# Stepwise mutation of a minibinder against an HU family protein

The target is the HU family DNA-binding protein of *Candidatus* Megaera venefica.

Target sequence: MNNYEFVKFAANRFGIDETVAESMVDMFAQTLQELISSGQSVTIDEIGEFKSVPLFPNGLNHHNNIALAKAAKRNIVSFKASDRLAENIT

Starting binder sequence: MVDPAKMTFEERDEEVFNLRRDLREEKRDPGGSAAVIASLQEQLRHVVGDDPELLRKAAFFANN

Co-folded model of the target and the binder:
């Protein structure tokens, strides 16, 4: 299910205009992306926690390999499902 | 550029959705290009044609 299909499902499920649902999804995604990109963790109740974490938490000490030093500074996005969501998957 | 006369309504509806997203992103970007915005608006007008529902959906971005 892509973003287009998700918006149409939500609009139909809640009986709202598709352009309204699109705006809600866009606002949610933009807010989440901006906060995570700024280094904040974000919790959406009943879904989970999103955060940016270092790819190498202890880092690499150095110095004599620029490509390796760049990789040591990368962040990735971590997601942890809420307990309620995790219980409902099974 | 895809020919709207060869698209189903669902294909046109999804293309309108994608063009609206691209317009939002370009207008939001401080480095956004007026030429790119104009091109996206022209593509949107072309895909919408005279369909009343697609015209309504496109009205968010007409002349903005």
């Amino acid at each position: 299910m892509n973003n287009y299909e998700f918006v149409k499902f939500a609009a139909n499920r809640f009986g709202i205009d598709e352009t309204v649902a699109e705006s809600m999804v866009d606002m949610f995604a933009q807010t989440l992306q901006e906060l995570i990109s700024s280094g904040q963790s974000v919790t959406i109740d009943e879904i989970g926690e999103f955060k940016s974490v270092p790819l190498f938490p202890n880092g690499l000490n150095h110095h004599n390999n620029i490509a390796l030093a760049k990789a040591a500074k990368r962040n990735i996005v971590s997601f942890k499902a809420s307990d309620r969501l995790a219980e409902n998957i099974t | 550029m895809v020919d709207p006369a060869k698209m189903t309504f669902e294909e046109r509806d999804e293309e309108v959705f994608n063009l609206r997203r691209d317009l939002r992103e370009e207008k939001r970007d401080p480095g956004g290009s007026a030429a790119v915005i104009a091109s996206l608006q022209e593509q949107l007008r072309h895909v919408v044609g005279d369909d009343p529902e697609l015209l309504r959906k496109a009205a968010f971005f007409a002349n903005n």

All structures and changes in binding described here are computational predictions, not laboratory measurements.

## 1. F17M/R20K/R24K

These mutations lie on the binder's first helix, where F17 rests against target N3, Y4, V7 and E22, R20 forms a salt bridge with target E22, and R24 bridges target E22 and D26. The prediction is a worse binder, and the starting design remains the parent. No reliable binding mode emerges. Lysine preserves charge but offers fewer hydrogen bonds than arginine, and methionine lacks a flat ring; either difference could matter.

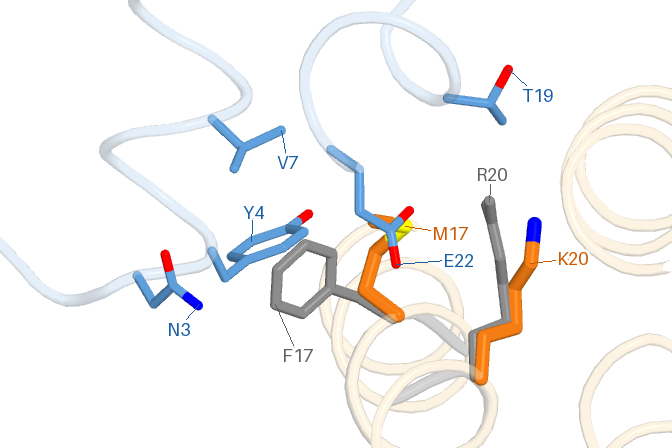
F17M and R20K overlaid on the parent's pose near target N3, Y4, V7, T19 and E22, with old side chains gray, new ones orange and target residues blue. In every panel, a dashed line is a polar contact in that particular model; some don't hold up in repeat predictions, and the text doesn't count them.

## 2. E25R/A34P/F60Y

These binder positions, one on each helix, make no lasting contact with the target. As far as predicted binding goes, the combination is beneficial, and it becomes the parent. The new residues also lack persistent contacts, so the gain has no direct explanation at the interface.

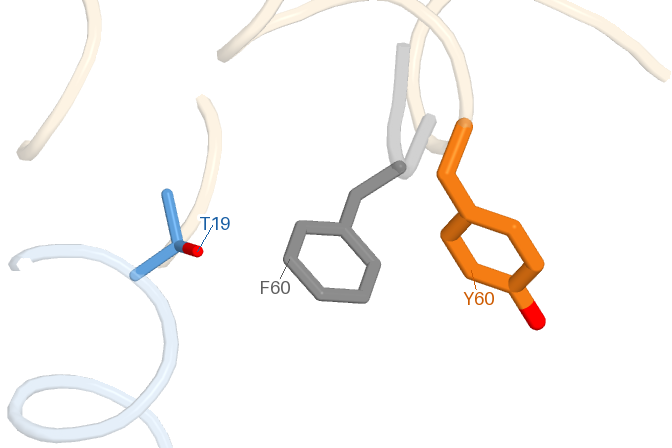
F60Y beside target T19.

## 3. E10Y/R28N/R56E

Binder E10 now only grazes target Y4. R28 pairs with target D26 and lies against Q30, to which it also hydrogen-bonds, while R56, on the third helix, pairs with target D17. When the mutant is modeled, the complex is destabilized, and the parent is kept.

The binder shifts position. Its Y10 settles against target Y4 and its R25 reaches target D26, but N28 and E56 hold no steady contacts. The new interactions apparently fail to compensate for two lost salt bridges.

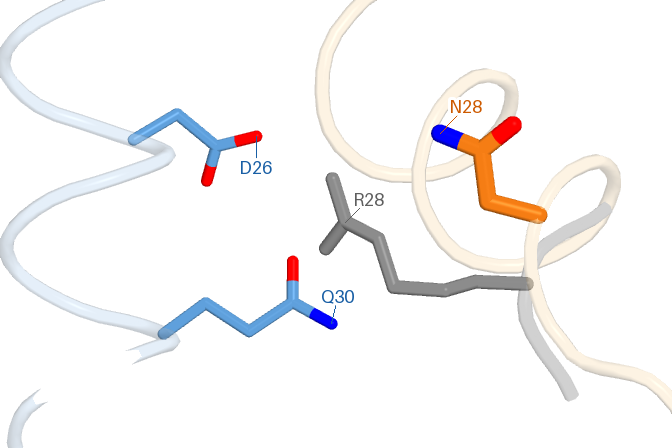
R28N with target D26 and Q30.

## 4. R20K/R28L/K57Y

Binder R20 and R28 pair with target E22 and D26, respectively; binder K57 pairs with target E18 and leans on T19. If these mutations were made, binding would probably be severely compromised, so they are dropped. The binder cannot be placed with confidence, plausibly because two positive charges facing an acidic surface disappear together.

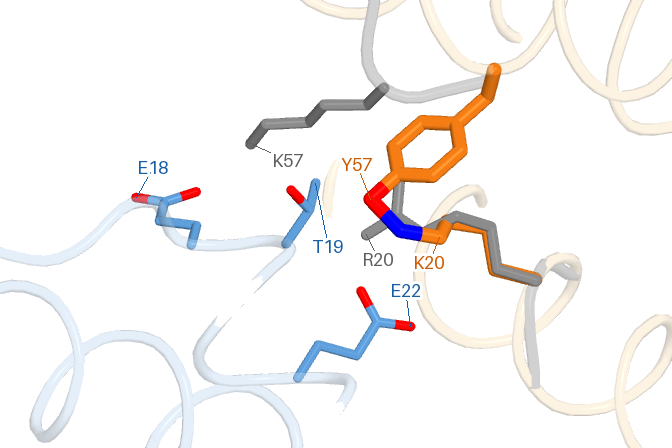
K57Y and R20K overlaid on the parent's pose, with target E18, T19 and E22.

## 5. D13S/R28K/K57E

On the first helix, binder D13 hydrogen-bonds to and lies against target Y4 and pairs with K8, although it is also near the like-charged E18. Binder R28 and K57 engage target D26 and E18. This mutant is predicted to perform far worse than the parent and is discarded. Its placement is uncertain, but serine cannot form a salt bridge with target K8, and glutamate at 57 would likely repel target E18.

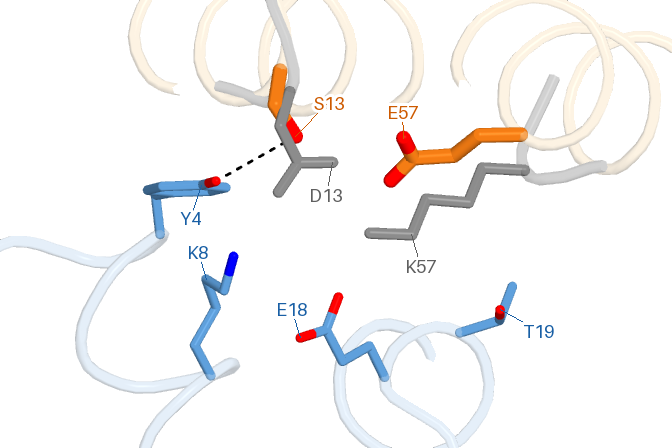
D13S and K57E with target Y4, K8, E18 and T19.

## 6. R20H/R24K/K57E

All three original binder residues form salt bridges, collectively covering target E18, E22 and D26. The mutant is expected to bind more weakly than the parent, which stays. No dependable complex is obtained. Histidine is shorter than arginine and mostly neutral, so together with the charge reversal at 57 it probably erodes the electrostatic match.

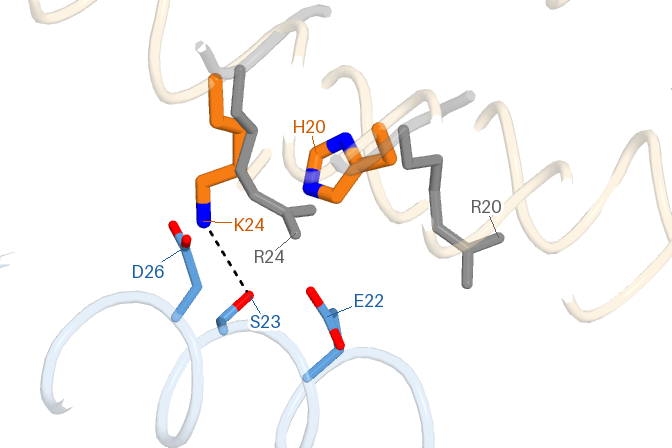
R24K and R20H with target E22, S23 and D26.

## 7. F9H/E42R/A58E

Binder F9, E42 and A58, on the first, second and third helices, have no consistent partners on the target. The prediction is a much better binder, which becomes the parent.

The new side chains form no steady contacts either. Elsewhere, however, binder Y60 now meets target T19, and binder F61 meets T19 and E22. Binder R24 loses its packing against target E22 but keeps the salt bridge. The mutations may indirectly help seat the end of the third helix, although none can be credited individually.

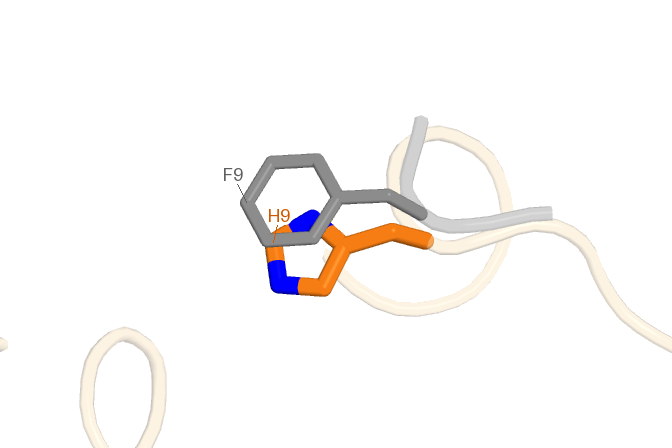
F9H, with no target residue close enough to draw.

## 8. M1L/E15Y/V16A

M1 is at the binder's N terminus, and E15 and V16 are in its first helix; none regularly touches the target. For predicted binding, this set is beneficial, and the mutant becomes the parent. The replacements make no stable contact with the target, leaving the improvement unexplained.

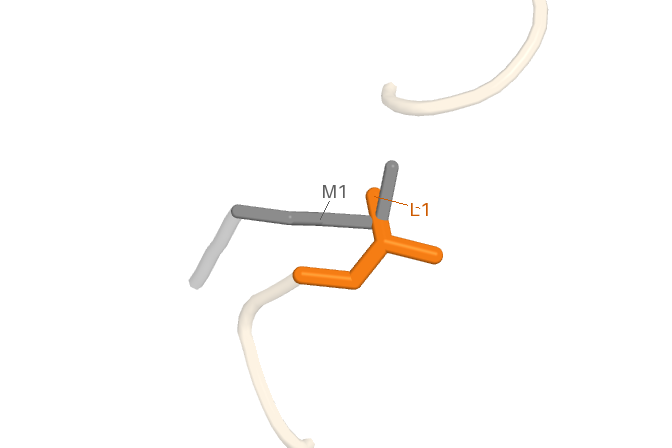
M1L, with no target residue in drawing range.

## 9. E14T/K57Y/F61W

Binder E14 hydrogen-bonds to target N2 and rests on Y4. Binder K57 pairs with target E18, and F61 covers target T19 and E22. In the model, the mutant complex is greatly destabilized, and the parent is retained. With no trustworthy pose, the causes are conjectural: threonine may fall short of target N2, tyrosine forfeits a salt bridge, and tryptophan may be too bulky.

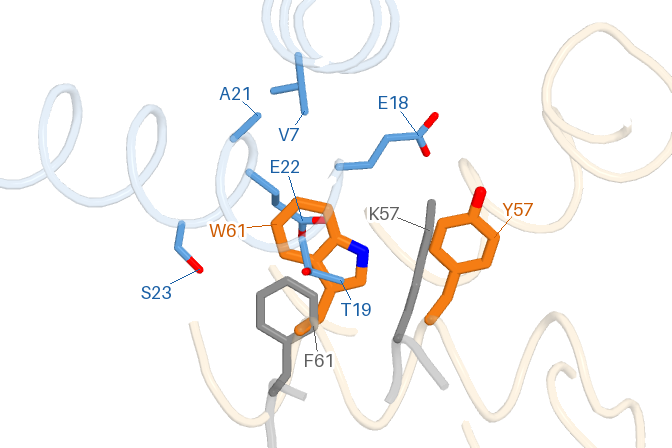
K57Y and F61W overlaid on the parent's pose, with target residues including E18, T19 and E22.

## 10. D13E/R20K/R56H

Binder D13, R20 and R56 form salt bridges with target K8, E22 and D17, respectively. These mutations would probably impair binding badly, and they are not kept. The binding mode is unresolved. Only R56H removes a charge, but the other two alter side-chain reach or shape and could also contribute.

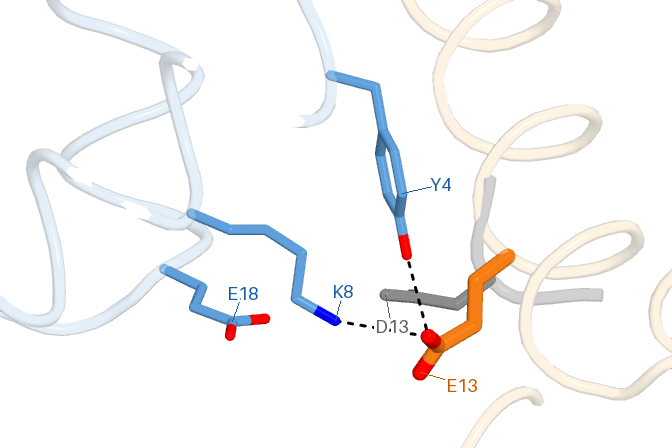
D13E with target Y4, K8 and E18.

## 11. D13E/Y60H/F61Y

Binder D13 engages target Y4 and K8. On the third helix, Y60 lies over target T19 and V20, and F61 over T19 and E22. The mutant is computed to perform far worse than the parent and is set aside.

Binder E13 reproduces the aspartate's contacts. H60 gains a hydrogen bond to target T19 but loses V20, and Y61 loses target E22. Binder R24 regains packing on target E22, while R56 releases target D17. Reduced contact along the third helix is thus the likelier cause.

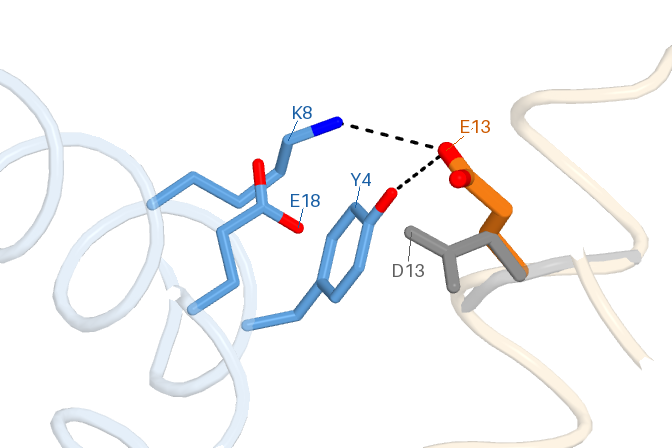
D13E alongside target Y4, K8 and E18.

## 12. F17L/R24T/R28Y

Binder F17 sits among target N3, Y4, V7 and E22, while R24 and R28 share target D26. Predicted binding is far weaker than the parent's, so the parent stands. No convincing arrangement is found, perhaps because both arginines serving target D26 are removed while leucine replaces a broader ring.

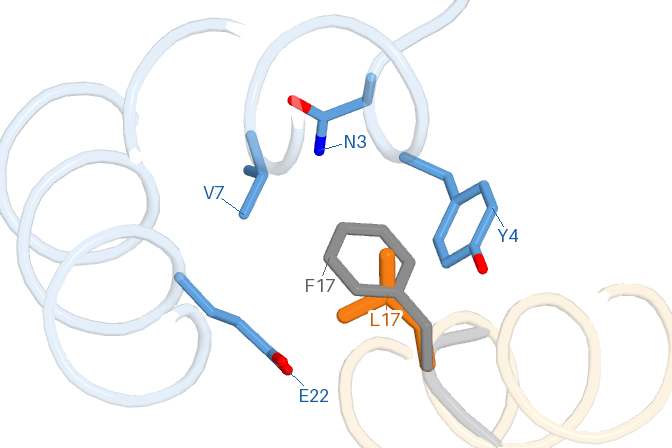
F17L overlaid on the parent's pose, with target N3, Y4, V7 and E22.

## 13. F17M/R56Q/K57D

Alongside F17 and its contacts around target Y4, this mutant alters binder R56 and K57, the partners of target D17 and E18. The prediction is a much worse binder, and it is rejected.

Binder M17 keeps target Y4, V7 and E22 but loses N3. Q56 finds no steady partner, and D57 puts a negative charge beside target E18. Binder F61 also loses its contacts, and although R25 picks up target D26 and Q30, R28 leaves Q30. The pattern suggests that the two basic residues help hold the third helix against the target.

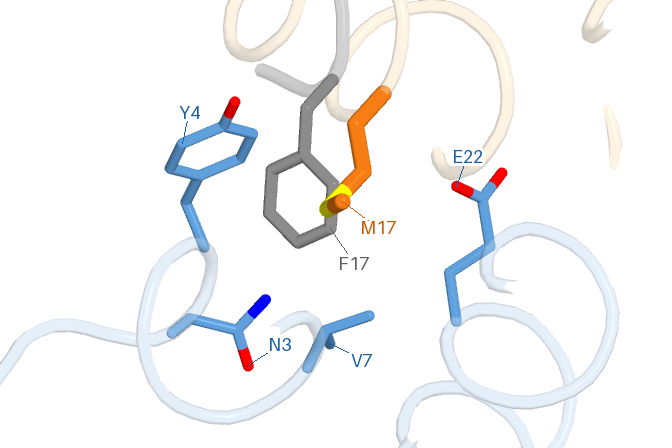
F17M with target N3, Y4, V7 and E22.

## 14. E14D/K57R/F61I

Binder E14 contacts target N2 and Y4, K57 contacts target E18 and T19, and F61 contacts target T19 and E22. As far as modeled binding goes, the set is highly detrimental and is not adopted. The pose is indeterminate even though every charge is preserved, suggesting that side-chain length and shape matter at one or more of these sites.

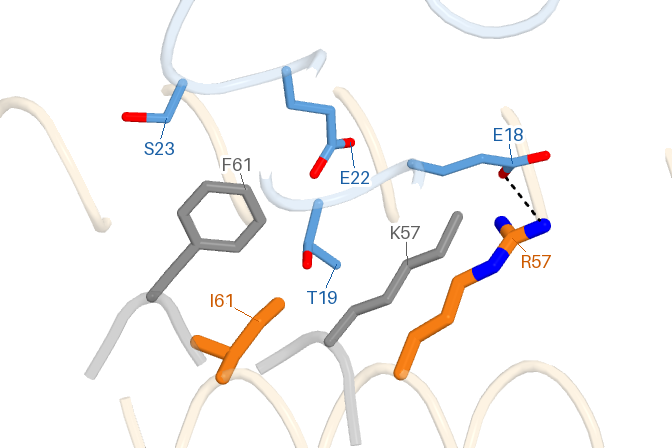
K57R and F61I with target E18, T19, E22 and S23.

## 15. R24Y/R56N/F61T

Binder R24 bridges target E22 and D26, R56 pairs with target D17, and F61 lies against target T19 and E22. When modeled, the complex is strongly destabilized, and the parent is unchanged. The binder has no well-defined position, consistent with removing two positive charges and much of the nonpolar surface at 61.

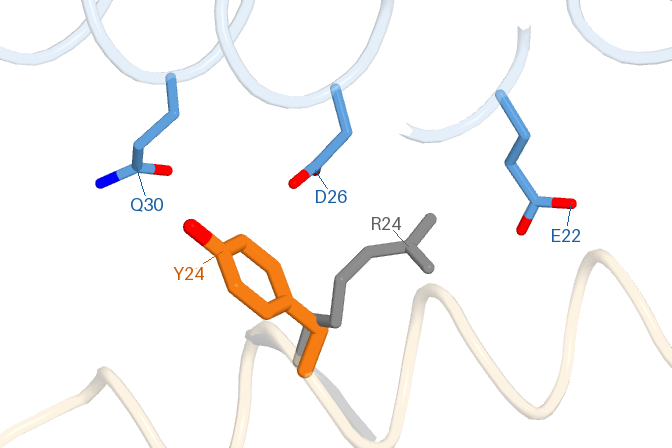
R24Y overlaid on the parent's pose, with target E22, D26 and Q30.

## 16. E14D/F17M/R24H

Along the binder's first helix, E14 and F17 both touch target Y4, and R24 spans target E22 and D26. If these mutations were made, binding would probably be heavily compromised, so the parent is kept. No credible pose results. Shortening the acid, removing the phenyl ring and losing the arginine could each loosen this helix's hold.

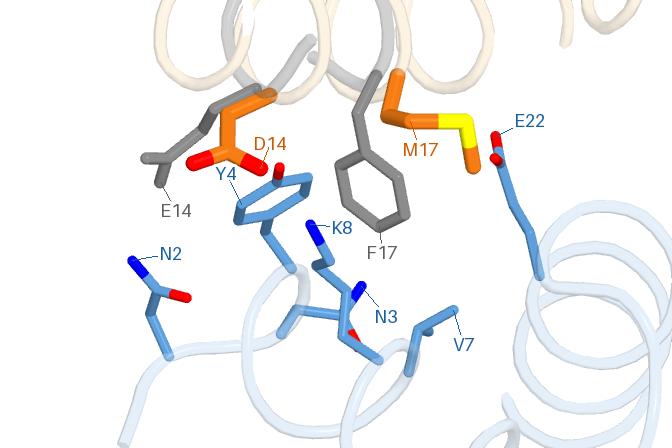
F17M and E14D overlaid on the parent's pose, with target residues including N2, N3, Y4 and V7.

## What the predictions favor

The best design is mutant 8, which carries M1L/F9H/E15Y/V16A/E25R/A34P/E42R/A58E/F60Y. Its interface is modeled with confidence, and its predicted binding is far better than the starting design's.

Final binder sequence: LVDPAKMTHEERDEYAFNLRRDLRREKRDPGGSPAVIASLQRQLRHVVGDDPELLRKEAYFANN

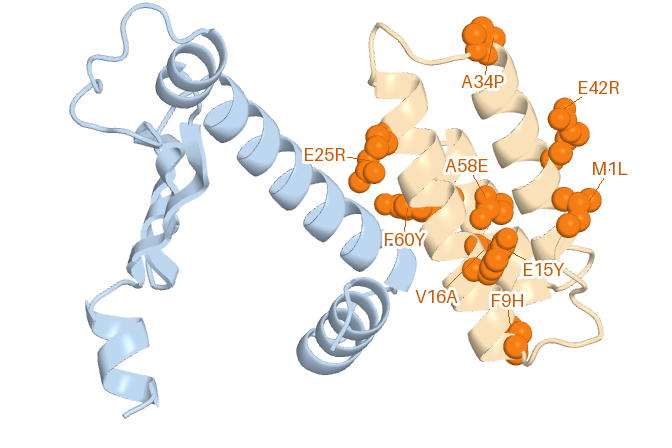
The final complex, with the target pale blue, the binder pale orange and side chains that differ from the start as orange spheres.

All the predicted gains come from positions that had no steady target contact when mutated. Every mutant that alters established contacts fares worse, though the grouping of mutations leaves individual requirements as inferences.

The predictions favor basic binder residues opposite the target's acidic ones: R20, R24 and R28 facing target E22 and D26, R56 facing target D17, and K57 facing target E18. Around target Y4, they favor binder F17 for aromatic packing, D13 for pairing with target K8, and E14 for hydrogen bonding to target N2. The rings of binder Y60 and F61 complete the interface over target T19, V20 and E22.

The changes to avoid are neutralizing or reversing the basic residues, particularly placing an acid opposite target D17 or E18, and reshaping the contacting aromatic side chains. Even exchanges that preserve charge at the interface cannot be assumed safe.